# Editing an antibody Fv against dynein light chain

The target was a eukaryotic dynein light chain: MSDRKAVIKNADMSEDMQQDAVECATQALEKYNIEKDIAAHIKKEFDKKYNPTWHCIVGRNFGSYVTHETKHFIYFYLGQVAILLFKSG

The starting Fv, numbered sequentially along each chain, was: VH: QVQLVQSGAEVKKPGASVKVSCKASGYNISYGGINWMRQAPGQGLEWMGWIFPLLGKTTYADKFQGRVTFTLDTSISTAYMELSRLRSDDTAVYYCARRKYSSDVEESYLEIWGQGTLVTVSS VL: DVVMTQSPLSLPVTLGQPASISCRSSQSLVDEDRGTLLHWYLQKPGQSPQLLIYLASNRASGVPDRFSGSGSGTDFTLKISRVEAEDVGVYYCMQSLQKPRTFGQGTKLEIK

Backbone model:
Amino acid sequence: MSDRKAVIKNADMSEDMQQDAVECATQALEKYNIEKDIAAHIKKEFDKKYNPTWHCIVGRNFGSYVTHETKHFIYFYLGQVAILLFKSG
Amino acid sequence: QVQLVQSGAEVKKPGASVKVSCKASGYNISYGGINWMRQAPGQGLEWMGWIFPLLGKTTYADKFQGRVTFTLDTSISTAYMELSRLRSDDTAVYYCARRKYSSDVEESYLEIWGQGTLVTVSS
Amino acid sequence: DVVMTQSPLSLPVTLGQPASISCRSSQSLVDEDRGTLLHWYLQKPGQSPQLLIYLASNRASGVPDRFSGSGSGTDFTLKISRVEAEDVGVYYCMQSLQKPRTFGQGTKLEIK
Repeated sequence: MSDRKAVIKNADMSEDMQQDAVECATQALEKYNIEKDIAAHIKKEFDKKYNPTWHCIVGRNFGSYVTHETKHFIYFYLGQVAILLFKSG
Repeated sequence: QVQLVQSGAEVKKPGASVKVSCKASGYNISYGGINWMRQAPGQGLEWMGWIFPLLGKTTYADKFQGRVTFTLDTSISTAYMELSRLRSDDTAVYYCARRKYSSDVEESYLEIWGQGTLVTVSS
Repeated sequence: DVVMTQSPLSLPVTLGQPASISCRSSQSLVDEDRGTLLHWYLQKPGQSPQLLIYLASNRASGVPDRFSGSGSGTDFTLKISRVEAEDVGVYYCMQSLQKPRTFGQGTKLEIK
């Protein structure tokens, strides 16, 4: 756990929200083993704190092309796991 | 139980440097931002800056840019604030603080403060 | 920088009576996603500051319900419905909308 590294690849998001995304993802990776459960946890927490509708994709190797609300997008790695989190709707 | 324990009081001469430590227990110090504040005697609180090691981000308040450095030693769960070229108006109590780590995101607005470290700068 | 102005700076209060502290910011503290980024702290004598109210109106864990926060935009109020001896100290408002994060000057509450 302590040697897991976060790398922000692309962010259009306030620093407070980026901090929350990384902390939430760290918590989810400790709690869940299946990528869809990790994504569901992150999405649900962001809907609760920052209002619907958030979308989250978790995996090791995926392509994505999304449209997001301004200031509501982050793509980062936590260890080997890529996490895409954005608001649209 | 998360706690932040700071190093003891220091007396310094003008022109010297001081390094204040902030040791975390019950928490992986690299997973959250550590804020540094100070409070001159009889005065209010002043934010000095912030470090979030997991993101590799550090921000210094403009007033301290060039004189202050924040570092972290994850092996002993300790954050450091070093202030150089000390002046008499740097006499203050220095605090570290963070958001309380929680599995519940709503609780992320709760903060844990160290006990403070008095730094006295006198000639 | 966002300037935070508190009033009064000194507040002598009789035990059991209400107290009210005002905080004004030089710009709106409303963020469309993060809420109203105004927080209240109490620094009891000889102690480090402790969070009382976050996001203008939410009580931190363990804070008695006699404390309440209100306001929006640039004008904020902390109220204590019935002051107790343990409430003595200096109260600060703080904005976290933008860096540098800034505090009000403090309001010293004393029992008269």

All structures and binding changes here were computed, and none was measured in the lab.

## Trial 1: light-chain D33I

Light-chain D33, in CDR-L1, lay against target M17 and H72 and hydrogen-bonded to the histidine. With isoleucine there, predicted binding weakened relative to the starting design.

The variant had no reliable pose. Isoleucine's side chain cannot hydrogen-bond, so losing the link to H72 was a plausible cause.

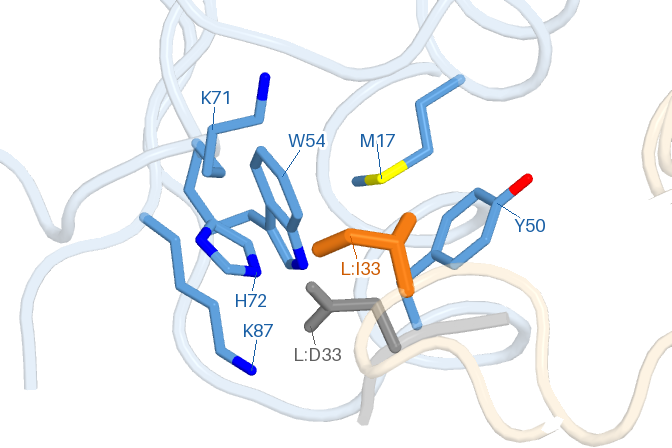
Light-chain D33I overlaid on the earlier pose near target M17 and H72, with the old side chain gray, the new one orange and target residues blue. The close-ups each come from a single predicted structure, whose polar contacts are dashed; only those that persist from model to model count as bonds in the text.

## Trial 2: heavy-chain L55F

Heavy-chain L55, in CDR-H2, rested on target I8 and V22. Against the phenylalanine variant, the starting design was predicted to remain the better binder.

The new contacts were uncertain. Both residues are hydrophobic, so the rigid, larger ring probably fitted this patch less well.

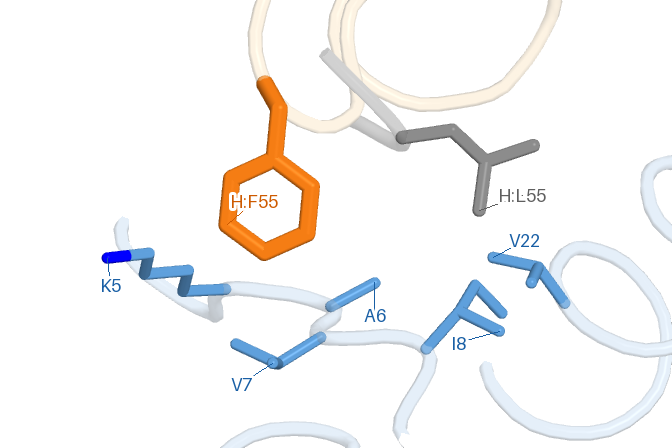
Heavy-chain L55F overlaid on the earlier pose near target A6, I8 and V22.

## Trial 3: heavy-chain Y101R

Heavy-chain Y101, in CDR-H3, only grazed target Q27. For the binder carrying arginine, modelled association was disfavored relative to the start.

No dependable pose emerged, and the tyrosine's faint contact did not explain the loss.

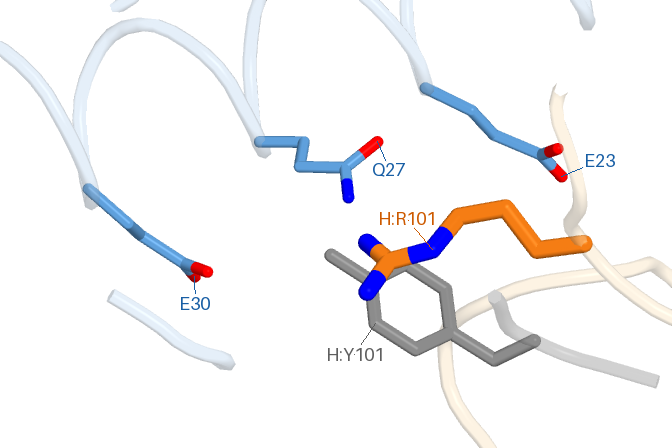
Heavy-chain Y101R with target E23, Q27 and E30.

## Trial 4: heavy-chain Y31F

Heavy-chain Y31, in CDR-H1, leaned on target T26 and hydrogen-bonded to the backbone of target M1. The phenylalanine variant was predicted to bind about as strongly as the starting design, which was retained.

F31 lost the hydrogen bond but touched target T26 and E30, suggesting that the hydroxyl was dispensable.

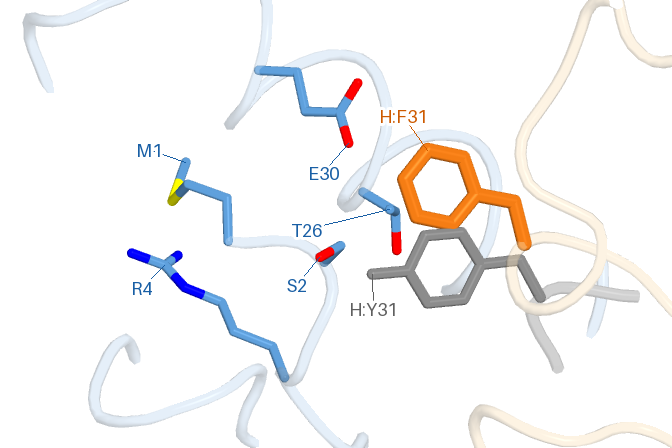
Heavy-chain Y31F with target M1, T26 and E30.

## Trial 5: heavy-chain L55H

This edit put histidine in place of the CDR-H2 leucine that touched target I8 and V22. It was computed to be strongly unfavorable to binding.

The variant could not be placed reliably, but a polar ring likely suited these aliphatic side chains poorly. Together with L55F, this suggested that both shape and hydrophobicity mattered.

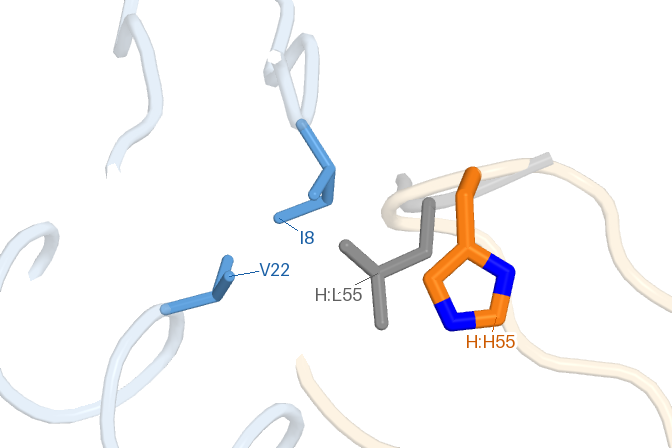
Heavy-chain L55H overlaid on the earlier pose near target I8 and V22.

## Trial 6: heavy-chain Y31R

Arginine replaced the CDR-H1 tyrosine that contacted target M1 and T26. The target was predicted to find this variant a tighter partner, and it became the best design so far.

R31 still touched T26 and formed salt bridges with target E23 and E30. The pose shifted: the heavy-chain G32 backbone hydrogen-bonded to E23, and heavy-chain L54 met E23 and T26. Heavy-chain R99 lost its E23 bridge but escaped the like charge of target K49, while heavy-chain V105 left target E45. Positive charge beside this acidic helix probably drove the gain.

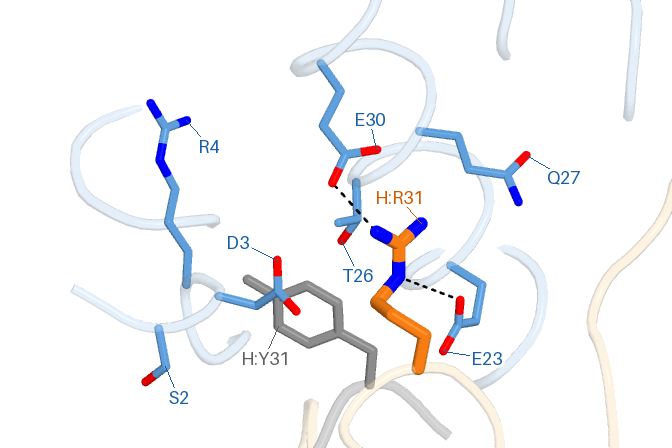
Heavy-chain Y31R with target E23, T26 and E30.

## Trial 7: heavy-chain F52Y + light-chain E32N

Heavy-chain F52, in CDR-H2, sat against target Q19, V22 and E23, while light-chain E32, in CDR-L1, brushed target H72. With both edited, predicted binding fell far below that of the best design so far.

There was no trustworthy pose. Burying a hydroxyl at position 52 may have been costly, but the two edits were not separated.

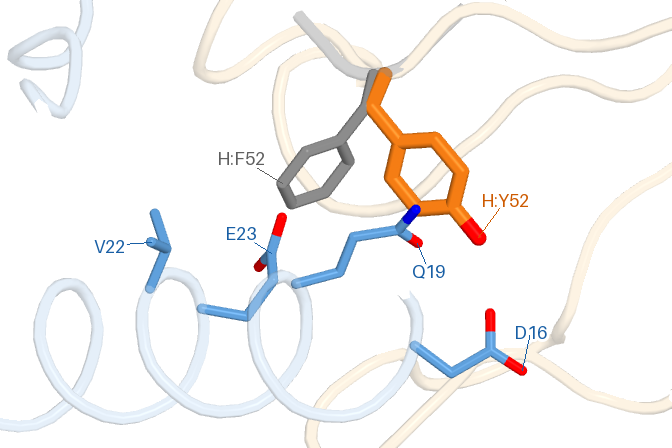
Heavy-chain F52Y overlaid on the earlier pose near target Q19, V22 and E23.

## Trial 8: heavy-chain R31K + S102P

Heavy-chain R31 bridged target E23 and E30 and touched T26. The backbone of heavy-chain S102, in CDR-H3, hydrogen-bonded to target K49. Against this double edit, the best design so far was predicted to be much the better binder.

The variant's contacts were unresolved. Lysine has fewer ways to engage two carboxylates, and proline restricts a loop and removes a backbone NH, so either could have hurt.

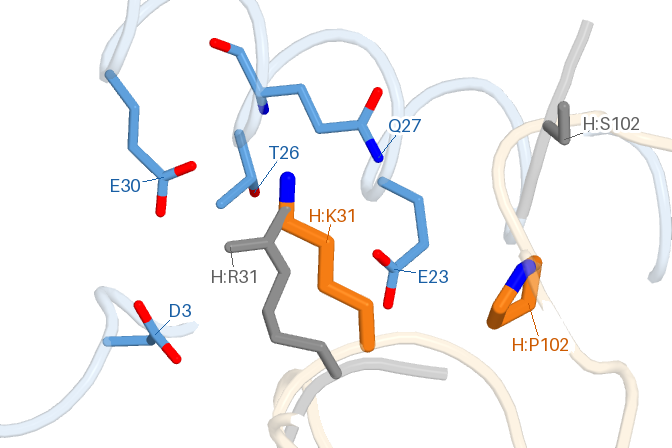
Heavy-chain R31K + S102P overlaid on the earlier pose with target E23, T26 and E30.

## Trial 9: light-chain S96R

Light-chain S96, in CDR-L3, made only marginal contact with target D16. With arginine there, modelled association was favored over the best design so far, and the edit was kept.

R96 also only skimmed D16. Heavy-chain R99 regained its bridge to target E23 and its proximity to target K49, and heavy-chain Y101 traded contact with target Q27 for a backbone hydrogen bond to E23. Heavy-chain R31 and G32 lost their bonds to E23. Attraction toward D16 may have helped, but the contacts gave no clear explanation.

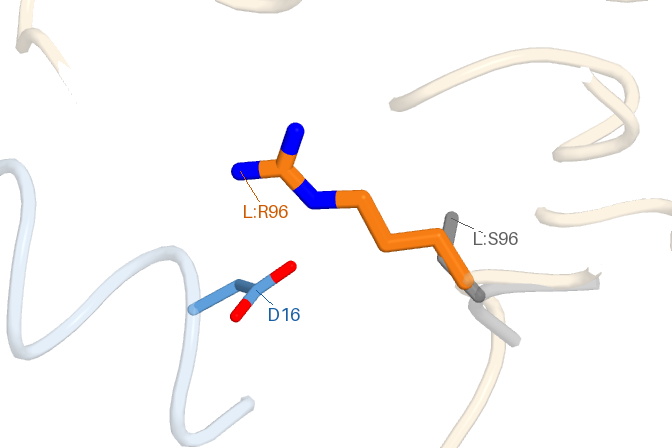
Light-chain S96R with target D16.

## Trial 10: heavy-chain R31Y

Heavy-chain R31 now lay against target T26 and E30, bridging only to E30. The tyrosine revertant was predicted to bind about as strongly as the best design so far, so arginine stayed.

Y31 touched both residues and hydrogen-bonded to E30, while heavy-chain L54 lost T26. Arginine's earlier advantage apparently depended on context, perhaps on also reaching target E23.

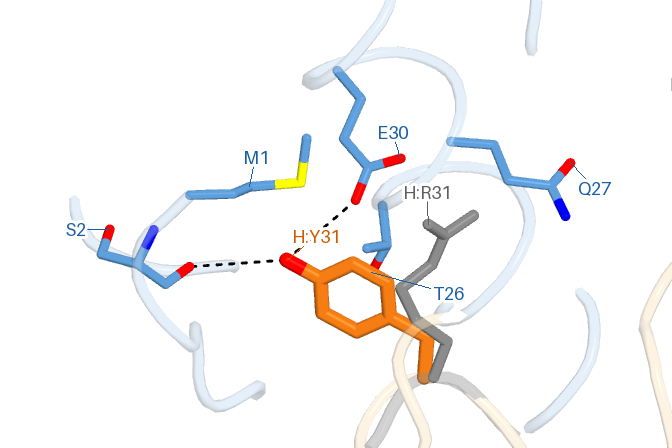
Heavy-chain R31Y with target T26, Q27 and E30.

## Trial 11: heavy-chain W50S

Heavy-chain W50, in CDR-H2, pressed against target Q19. Shrinking it to serine was computed to favor binding, and the edit was carried forward.

S50 made no lasting target contact. However, heavy-chain R99 gained a salt bridge to target D16 and a hydrogen bond to its backbone, and no longer sat near target K49. Heavy-chain Y101 also reached target E45. Removing the bulky indole may have let CDR-H3 settle more favorably.

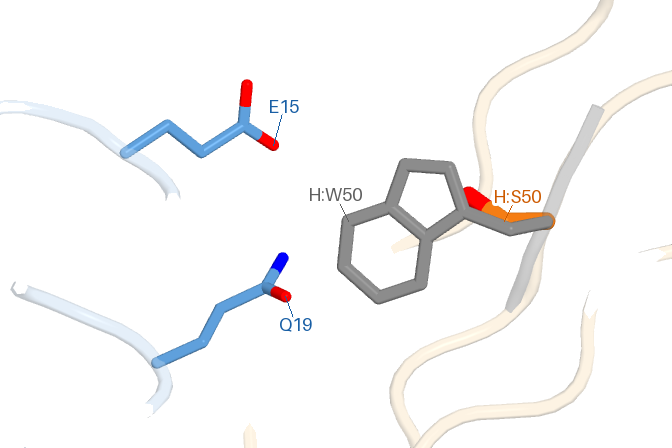
Heavy-chain W50S with target E15 and Q19.

## Trial 12: heavy-chain P53E

Heavy-chain P53, in CDR-H2, lightly touched target K5. Glutamate there was predicted to make a looser partner than the best design so far, and was dropped.

E53 lay against K5 and formed a salt bridge with it, so the contacts did not explain the loss. Proline may have held a loop shape worth more than the charge pair.

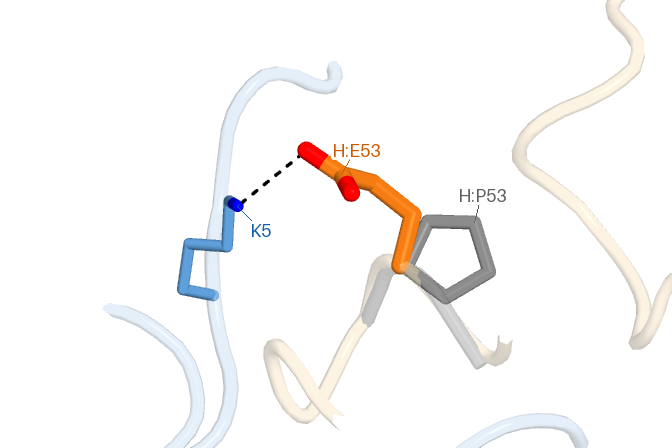
Heavy-chain P53E with target K5.

## Trial 13: heavy-chain Y101N + S103D

In CDR-H3, Y101 now contacted target D20, E23, C24 and E45, hydrogen-bonding to E45 and, through its backbone, to E23. Heavy-chain S103 touched target E45 and K48 and also hydrogen-bonded to E45. Editing both sharply weakened predicted binding relative to the best design so far.

N101 merely grazed target Q27, and D103 skimmed target Q27, K31, H41 and E45. Heavy-chain R99 lost its bonds to target D16, and light-chain D33 lost target M17. Removing the ring and placing an acid near E45 were both plausible causes.

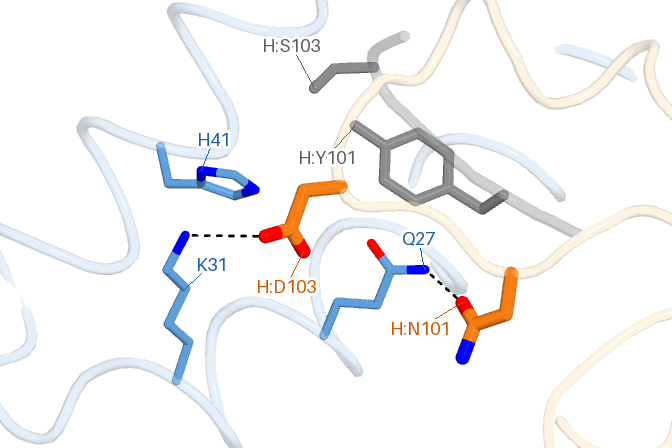
Heavy-chain Y101N + S103D with target Q27, K31 and H41, the earlier binder overlaid on the new pose.

## Trial 14: heavy-chain G32N + G56D

Heavy-chain G32, in CDR-H1, scarcely reached target E23, and G56, in CDR-H2, had no consistent target contact. Giving both side chains was predicted to outperform the best design so far, and both edits were kept.

N32 hydrogen-bonded to E23, and D56 formed a salt bridge against target K5. Heavy-chain F52 gained contact with E23, while heavy-chain Y101 lost its packing against target E45 but kept the hydrogen bond. Either new polar pairing, or both, could have supplied the gain.

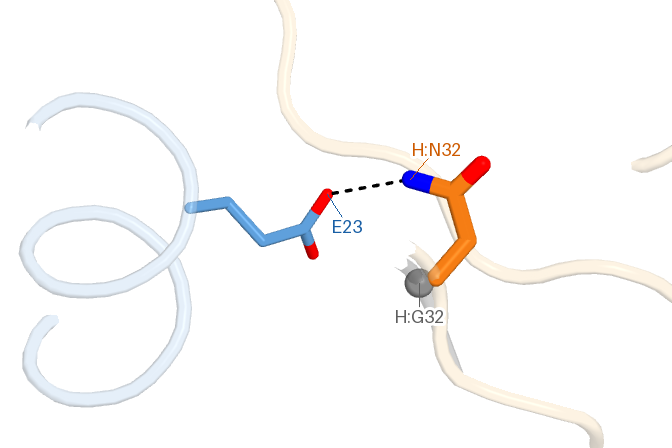
Heavy-chain G32N with target E23.

## Trial 15: heavy-chain F52Y + Y101K

Heavy-chain F52 rested on target Q19, V22 and E23. Heavy-chain Y101 lay along target D20, E23, C24 and K49, with hydrogen bonds to E23 and E45. For the double variant, modelled association was heavily disfavored relative to the best design so far.

Y52 kept only Q19, and K101 had no stable target contact. Heavy-chain N32, L54 and L55 lost their links to target E23, T26 and A6, respectively, and heavy-chain R99 again approached K49. New contacts from heavy-chain L55 to Q19 and S102 to E23 evidently did not compensate. Each position had featured in earlier losses, so either edit could have been responsible.

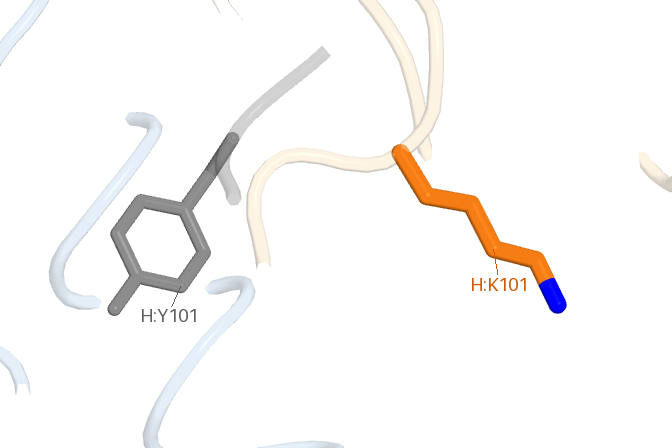
Heavy-chain Y101K, with the earlier binder overlaid on the new pose.

## The resulting design

The overall best design came from trial 14 and was predicted to bind far better than the start. It carried heavy-chain Y31R + G32N + W50S + G56D and light-chain S96R.

Its sequence was: VH: QVQLVQSGAEVKKPGASVKVSCKASGYNISRNGINWMRQAPGQGLEWMGSIFPLLDKTTYADKFQGRVTFTLDTSISTAYMELSRLRSDDTAVYYCARRKYSSDVEESYLEIWGQGTLVTVSS VL: DVVMTQSPLSLPVTLGQPASISCRSSQSLVDEDRGTLLHWYLQKPGQSPQLLIYLASNRASGVPDRFSGSGSGTDFTLKISRVEAEDVGVYYCMQRLQKPRTFGQGTKLEIK

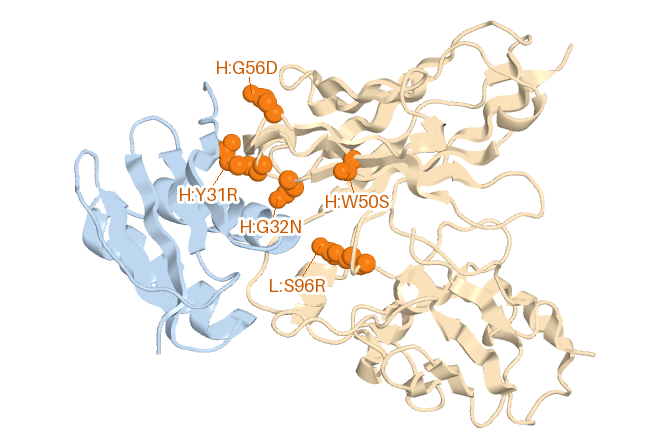
The whole final complex, with the target pale blue, the binder pale orange and the side chains that differ from the start as orange spheres.

## What this target wants from a binder

The predictions favored positive charge facing the target's acidic helix. In the final model, heavy-chain R99 bridged target D16, D20 and E23, and light-chain R34 and R96 also paired with D16. Heavy-chain K57 and light-chain K99 met target E15. Heavy-chain R31 bridged target D3 and E30, although tyrosine did about as well in one background.

They also favored a hydrophobic CDR-H2 core, with heavy-chain F52, L54 and L55 around target V22, and an aromatic heavy-chain Y101 along the helix. A small residue was preferred to tryptophan at heavy-chain position 50. Polar partners completed the site: light-chain D33 for target H72, heavy-chain S103 for target E45 and, tested only together, heavy-chain N32 and D56 for target E23 and K5.

The predictions argued against light-chain D33I and, in the heavy chain, against rings at 55, glutamate at 53 and arginine at 101. Heavy-chain F52Y, R31K, S102P, S103D, Y101N and Y101K and light-chain E32N appeared only in pairs with large predicted losses, so they warranted caution without individual blame.